Side-chain swaps in a minibinder against a bacterial DUF1871 protein

The target is a bacterial DUF1871 domain-containing protein.

Target sequence: MSSNIDSDFYTLVREALHKKWDPIGVCAYSEEMGEYDGYLPNLCRILKEDGSEDQVFNFLWTAETDSMGLSGDVQATREFSRWLVSLKR

Starting binder sequence: MSEEEILFFILRGLVRTKMSLKDLRDEYERRGDYERAAEAEAAIDIIDILIEIVEELLKEVKRAQ

Folding the sequences together gives this model.
Amino acid sequence: MSSNIDSDFYTLVREALHKKWDPIGVCAYSEEMGEYDGYLPNLCRILKEDGSEDQVFNFLWTAETDSMGLSGDVQATREFSRWLVSLKR
Amino acid sequence: MSEEEILFFILRGLVRTKMSLKDLRDEYERRGDYERAAEAEAAIDIIDILIEIVEELLKEVKRAQ
């Protein structure tokens, strides 16, 4: 039963990475939500450990600009980070 | 396949290639093969330039449509 609650949160974040964040633009061309799965373990850990908006932002910004090499959208990533932190309420 | 869709698949491929090269660089560093790690780093720098170019092309294609 507790694994279903964790799985529901994991699934919610996974879907949000694809539909709300999506820095590469995969959502327009694929319904498969796996592109950003490599970031899920650490992101979910940060969120479960009551990570601040800044901690979430720094993680996602590093993923976007360093790991993926994209120019980045600082406002979109900040807003998404704020939304993710709000889910913990 | 549209120009935008083609450029999207190129961008995704470049991002995946960069991430693979970073893993390779890190493995070479862990093994002490700093010459091959430096070669991987140089390849990463080239991929970053290509990503910038493809991102700019995507902006142009989207603006023209």

All structures and effects on binding described here are computed estimates, presumably reasonable, but never measured.

1. The first mutant has arginine in place of Glu5, a residue on the binder's first helix that rests against the target's Tyr29. Probably, the swap leaves the binder holding the target less tightly than the starting design does, by prediction. Arg5 still rests against Tyr29, so the contacts do not explain the loss, although the reversal of charge may contribute. The starting design remains the baseline.

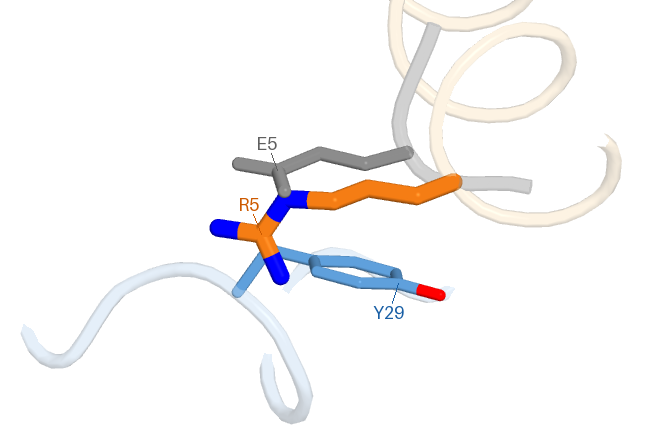
Arginine in place of binder Glu5 beside target Tyr29, with the old side chain gray, the new one orange and the target's residues blue. Here and below, any dashes link polar atoms that lie close in one sampled model; the text follows the consensus of the predictions, so the two can differ.

2. This mutant has alanine in place of Glu4 and leucine in place of Glu55. Glu4 hydrogen-bonds to the target's Tyr29, while Glu55, on the second helix, lies against the target's Leu70 and hydrogen-bonds to the backbone and side chain of Ser71. Predicted binding is far weaker than the baseline's, and the pair is dropped. The mutant cannot be placed reliably on the target. Neither new side chain can form hydrogen bonds, a plausible cause, but their effects cannot be separated.

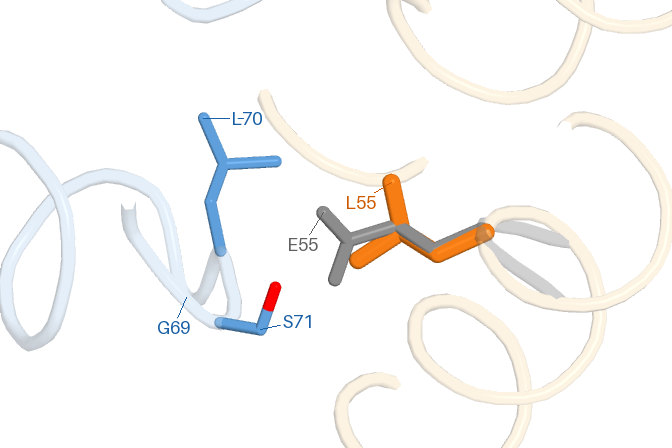
Leucine in place of binder Glu55, laid onto the earlier pose beside target Gly69, Leu70 and Ser71.

3. Next come tyrosine in place of Phe8, which covers the target's Ile24, Gly25, Val26 and Tyr29, and tryptophan in place of Arg12, which leans on the target's Glu35. The computed outlook for binding is negative, and the baseline stands. Tyr8 trades Val26 for Ala28, while Trp12 touches Ile24 and Glu35 and hydrogen-bonds to the latter. Contacts shift around the helix's start, and binder Lys18 loses its bond to the backbone of target Asp66. The bulkier pair may unseat the helix.

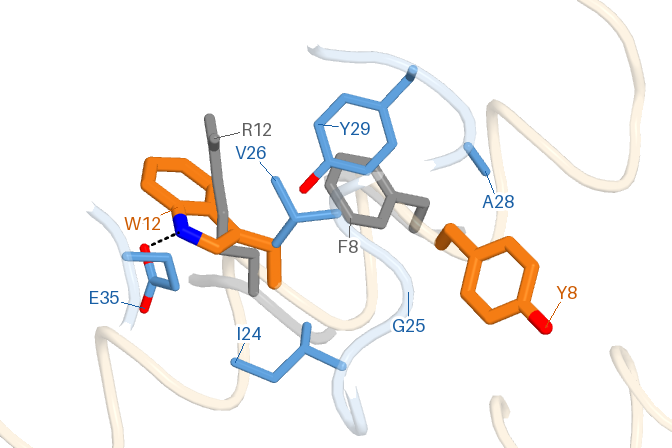
Tyrosine and tryptophan in place of binder Phe8 and Arg12, with target Ile24, Gly25, Val26, Ala28, Tyr29 and Glu35.

4. Asparagine in place of Arg12 alters the same neighbor of the target's Glu35, this time alone. The swap is expected to leave the binder holding the target much less tightly, and it is discarded. No dependable binding position emerges. Short and neutral, asparagine presumably offers neither the reach nor the positive charge that suits arginine to this acidic spot.

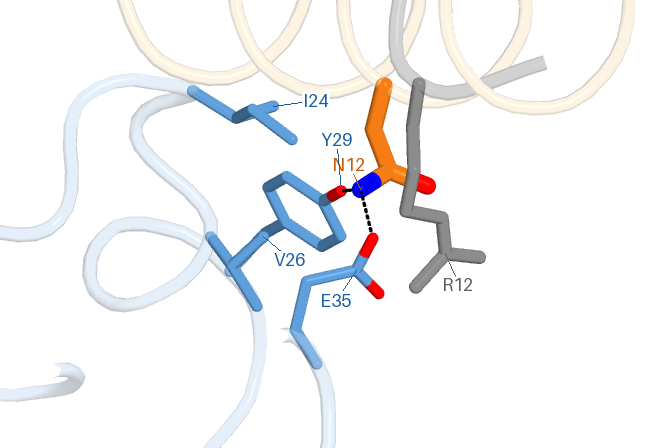
Asparagine in place of binder Arg12, with target Ile24, Val26, Tyr29 and Glu35.

5. Tyrosine in place of Glu5, the neighbor of target Tyr29, is combined with lysine in place of Glu55, the partner of target Leu70 and Ser71. This mutant's modelled binding falls far below that of the baseline, which is kept. Its position on the target is uncertain. Lysine cannot accept hydrogen bonds as glutamate does, which may cost the link to Ser71, but the new ring at position 5 could equally be responsible.

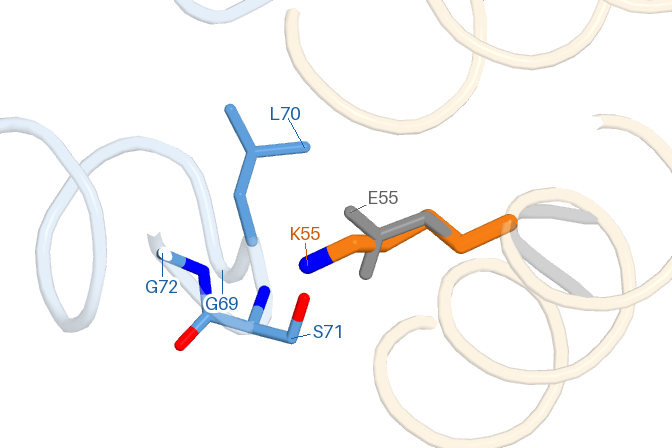
Lysine in place of binder Glu55, laid onto the earlier pose beside target Gly69, Leu70, Ser71 and Gly72.

6. Here the binder has leucine in place of Phe9, on the first helix, and arginine in place of Lys59, on the second. Neither original residue touches the target consistently. The predicted outlook for binding is positive, and both swaps enter the baseline. Leu9 likewise makes no lasting contact, and Arg59 only grazes the target's Ser71. So little contact does not account for the gain, and neither swap can be credited alone.

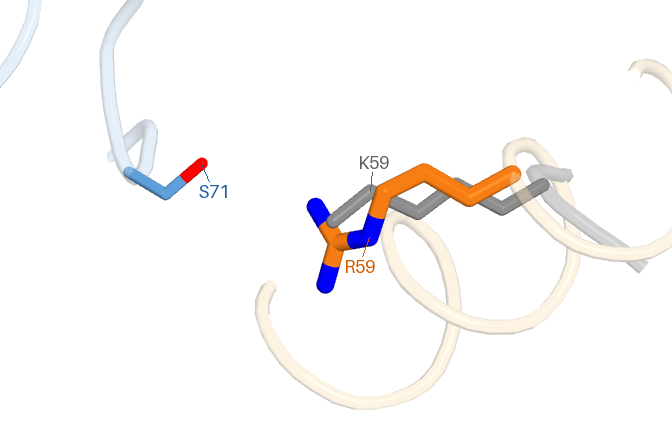
Arginine in place of binder Lys59, near target Ser71.

7. Glutamate in place of Val15 changes a first-helix residue that nestles against the target's Ile24 and Met68. By prediction, the swap leaves the binder gripping the target far less tightly, so valine stays. The mutant finds no trustworthy placement. A likely reason is that a carboxylate pressed against these nonpolar side chains must shed its water without gaining a polar partner.

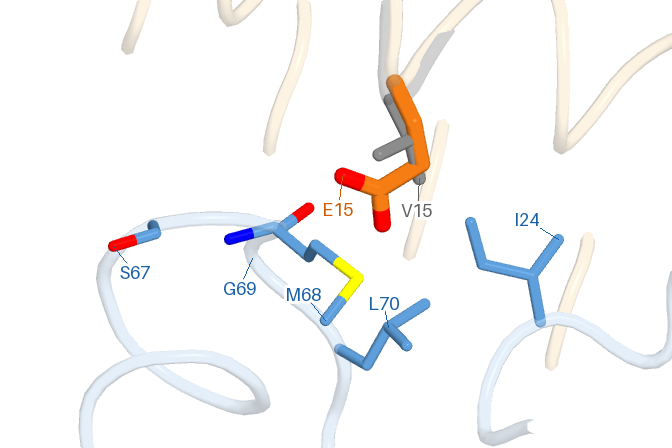
Glutamate in place of binder Val15, laid onto the earlier pose beside target Ile24, Ser67, Met68, Gly69 and Leu70.

8. This mutant has arginine in place of Lys18, which hydrogen-bonds to the backbone of the target's Asp66 and lies against Gly69. Its computed binding is stronger than the baseline's, and it becomes the new baseline. Arg18 keeps those contacts, adds a bond to the Ser67 backbone and touches Met68. Elsewhere, binder Arg12 forms a salt bridge with target Glu35, binder Glu4 loses its bond to target Tyr29, and packing shifts at binder Phe8 and Leu9. Arginine may suit this backbone better than lysine, but the gain cannot be assigned to any one contact.

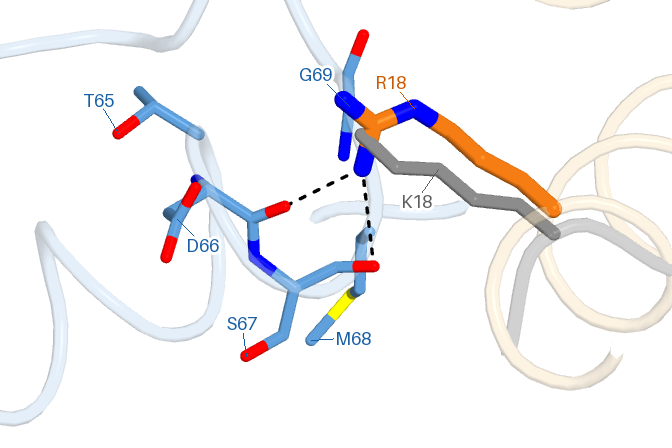
Arginine in place of binder Lys18, with target Thr65, Asp66, Ser67, Met68 and Gly69.

9. Isoleucine in place of Met19 alters a first-helix residue that only brushes the target's Tyr39, Ser67 and Met68. The modelled outlook for binding is favorable, and the swap is carried forward. Ile19 touches the same residues just as lightly. Further off, binder Glu4 and Phe8 regain target Tyr29 and Val26 respectively, while the Arg12 salt bridge and the recent extra packing of Phe8 and Leu9 lapse. A stiffer nonpolar side chain may seat the helix better, though the local contacts show no clear cause.

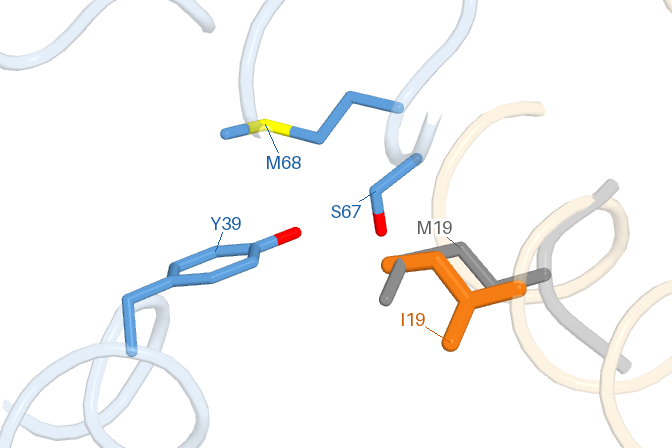
Isoleucine in place of binder Met19, with target Tyr39, Ser67 and Met68.

10. Glycine in place of Leu11 removes a first-helix side chain that touches the target's Ile24 and Leu70. The swap is predicted to leave the binder holding the target about as tightly as before, and the baseline is unchanged. Gly11 makes no consistent contact. Leucine's packing therefore seems dispensable, even though its loss might be thought costly between two nonpolar partners.

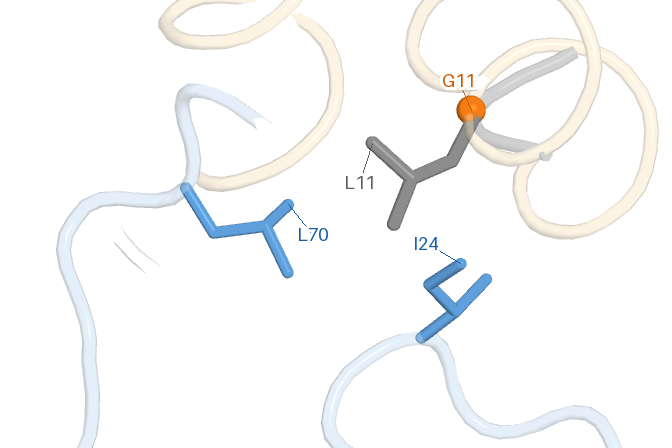
Glycine in place of binder Leu11, with target Ile24 and Leu70.

11. The next mutant has phenylalanine in place of Glu4, the hydrogen-bonding partner of the target's Tyr29. Its predicted binding is much weaker than the baseline's, and it is set aside. Phe4 lies against Tyr29 without a hydrogen bond, and target Val26 now meets binder Arg12 instead of Phe8. The baseline has improved once without that bond, so its loss is probably not the whole reason; the ring may also disturb how the helix sits.

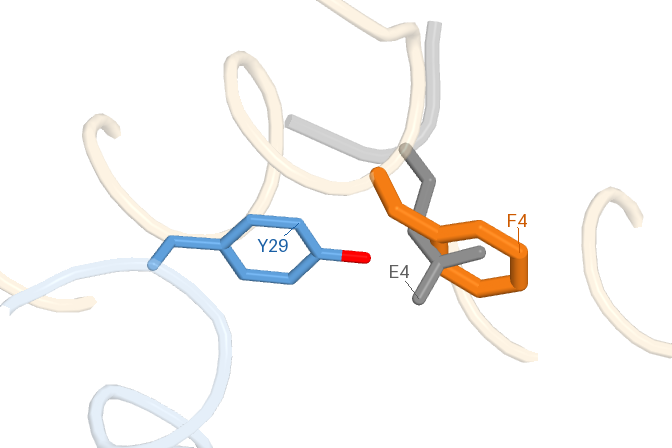
Phenylalanine in place of binder Glu4, beside target Tyr29.

12. Glutamine in place of Ile19 revisits the light contact with the target's Tyr39, Ser67 and Met68. The computed outlook for binding is unfavorable, so isoleucine is retained. Gln19 hydrogen-bonds to Tyr39 and binder Arg18 touches target Met68, but binder Val15 loses a contact it has acquired with target Leu70. The new bond apparently does not repay the loss of a compact nonpolar side chain.

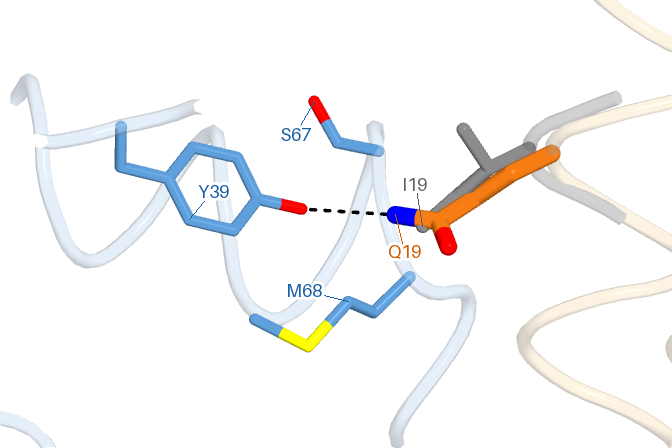
Glutamine in place of binder Ile19, with target Tyr39, Ser67 and Met68.

13. Valine in place of Phe8, which spans the target's Ile24, Gly25, Val26 and Tyr29, accompanies phenylalanine in place of Glu55, the partner of target Leu70 and Ser71. The pair is expected to loosen the binder's hold, and neither swap is kept. Val8 reaches only Val26 and Tyr29, and Phe55 retains Leu70 but makes no hydrogen bonds to Ser71. Binder Val15 and Ile51 also lose target Leu70 and Gly69 respectively. Thinner packing and the missing bonds could each contribute.

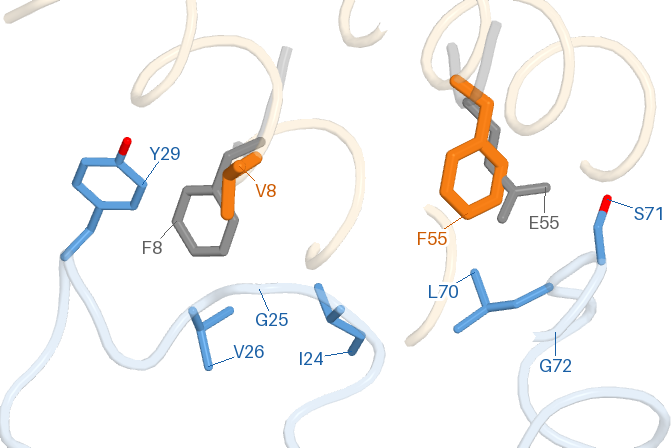
Valine and phenylalanine in place of binder Phe8 and Glu55, with target Ile24, Gly25, Val26, Tyr29, Leu70 and Ser71.

14. This mutant has glutamine in place of Arg18, which bonds to the backbone of the target's Asp66 and Ser67 and rests on Gly69. Its modelled binding is on par with the baseline's, and arginine stays. Gln18 merely skims Ser67 and Met68, while binder Ile19 settles against target Met68. That packing may compensate, and the backbone bonds appear to be optional, which cautions against crediting them with arginine's earlier advantage over lysine.

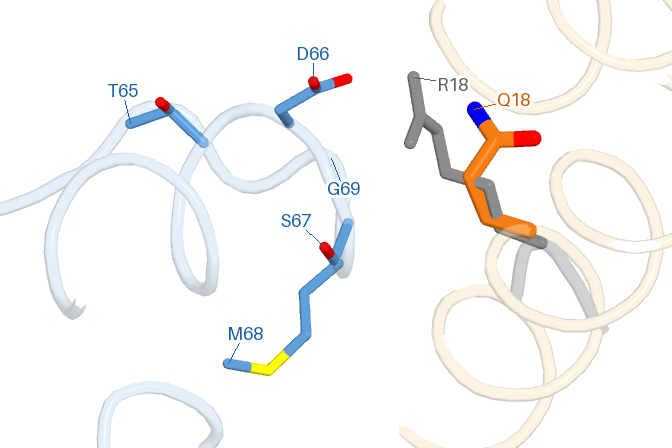
Glutamine in place of binder Arg18, with target Thr65, Asp66, Ser67, Met68 and Gly69.

15. Phenylalanine in place of Leu11 enlarges the side chain facing the target's Ile24 and Leu70. The predicted outlook for binding is strongly negative, and the baseline holds. Phe11 touches both residues, and some contacts appear elsewhere, including a salt bridge from binder Arg12 to target Glu35. However, binder Val15 loses target Leu70, Ile51 loses Gly69, and Lys22 loses its bond to the Asp66 backbone. Since glycine is tolerated here, crowding is the likely cause, with the ring wedging the binder away from the target's Leu70 loop.

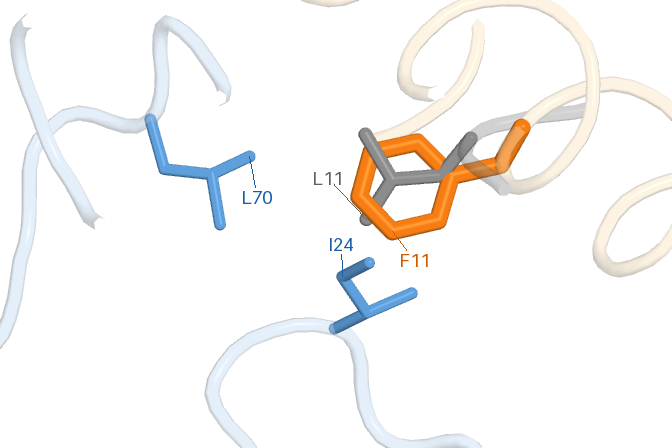
Phenylalanine in place of binder Leu11, with target Ile24 and Leu70.

16. Serine in place of Lys22 shortens a first-helix residue that forms a salt bridge with the target's Asp66 and hydrogen-bonds to its backbone. By prediction, the binder holds the target about as tightly, and the swap is not adopted. Ser22 has no lasting contact with the target. The salt bridge may be worth little because water competes well for charged groups at the edge of an interface.

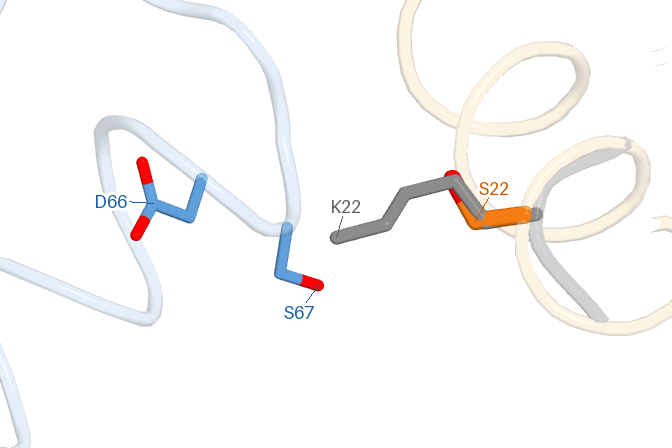
Serine in place of binder Lys22, with target Asp66 and Ser67.

17. This mutant has isoleucine in place of Phe8, which lies across the target's Ile24, Gly25, Val26 and Tyr29, and valine in place of Leu11, which meets target Ile24 and Leu70. Its computed binding roughly matches that of the baseline, which stays. Ile8 keeps all but Ile24, Val11 only grazes its partners, and binder Arg12 gains target Val26. An aromatic ring thus seems unnecessary at position 8, at least alongside a smaller residue at 11.

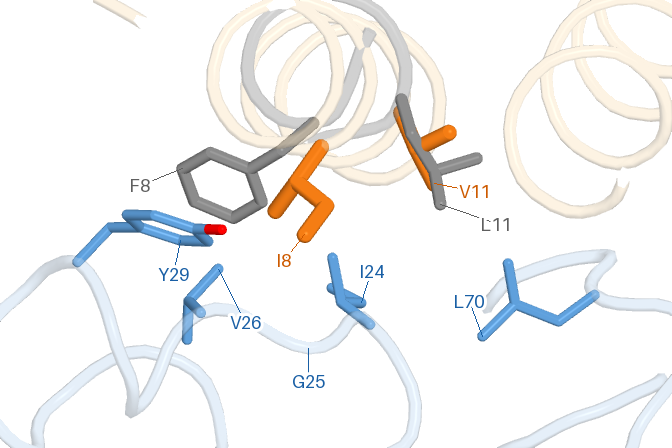
Isoleucine and valine in place of binder Phe8 and Leu11, with target Ile24, Gly25, Val26, Tyr29 and Leu70.

The best design overall is the ninth mutant, with leucine in place of Phe9, arginine in place of Lys18, isoleucine in place of Met19 and arginine in place of Lys59. It is predicted to bind far better than the starting design, and its interface is modelled with confidence.

Final binder sequence: MSEEEILFLILRGLVRTRISLKDLRDEYERRGDYERAAEAEAAIDIIDILIEIVEELLREVKRAQ

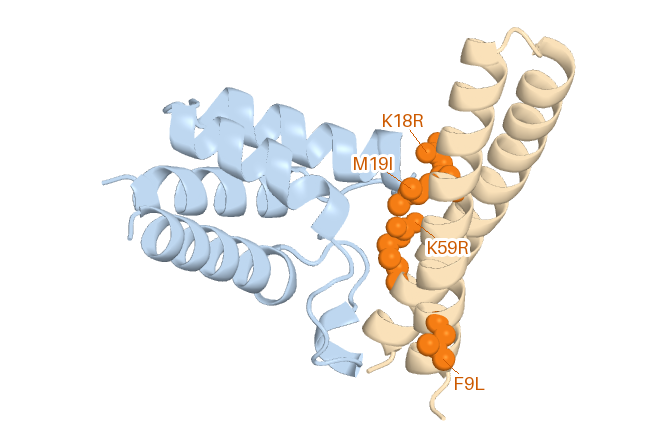
The final complex, with the target pale blue, the binder pale orange and the side chains that differ from the start as orange spheres.

For this target, the predictions favor a nonpolar stripe along the binder's first helix. Position 8 suits phenylalanine, or perhaps isoleucine, against the target's stretch from Ile24 to Tyr29. Position 15 suits valine against target Ile24, Met68 and Leu70, and position 11 takes leucine or something smaller. At position 19, isoleucine is preferred to methionine or glutamine. On the second helix, Ile51 adds packing against target Gly69 and Leu70.

Around this stripe, the predictions favor binder Glu4 and Glu5 beside target Tyr29, and the long, positive Arg12 beside target Glu35, which also forms a salt bridge with the untested binder Arg16. Binder Glu55 is worth keeping for its bonds to target Ser71, although it is only ever swapped together with another residue. Position 18 favors arginine over lysine, with glutamine about as good as arginine, and Lys22 appears dispensable. Leu9 and Arg59 are favored as a pair, for reasons that remain unclear.

The changes predicted to cost most on their own, and so to be avoided, are a negative charge at binder position 15, phenylalanine at 4 or 11, and asparagine at 12.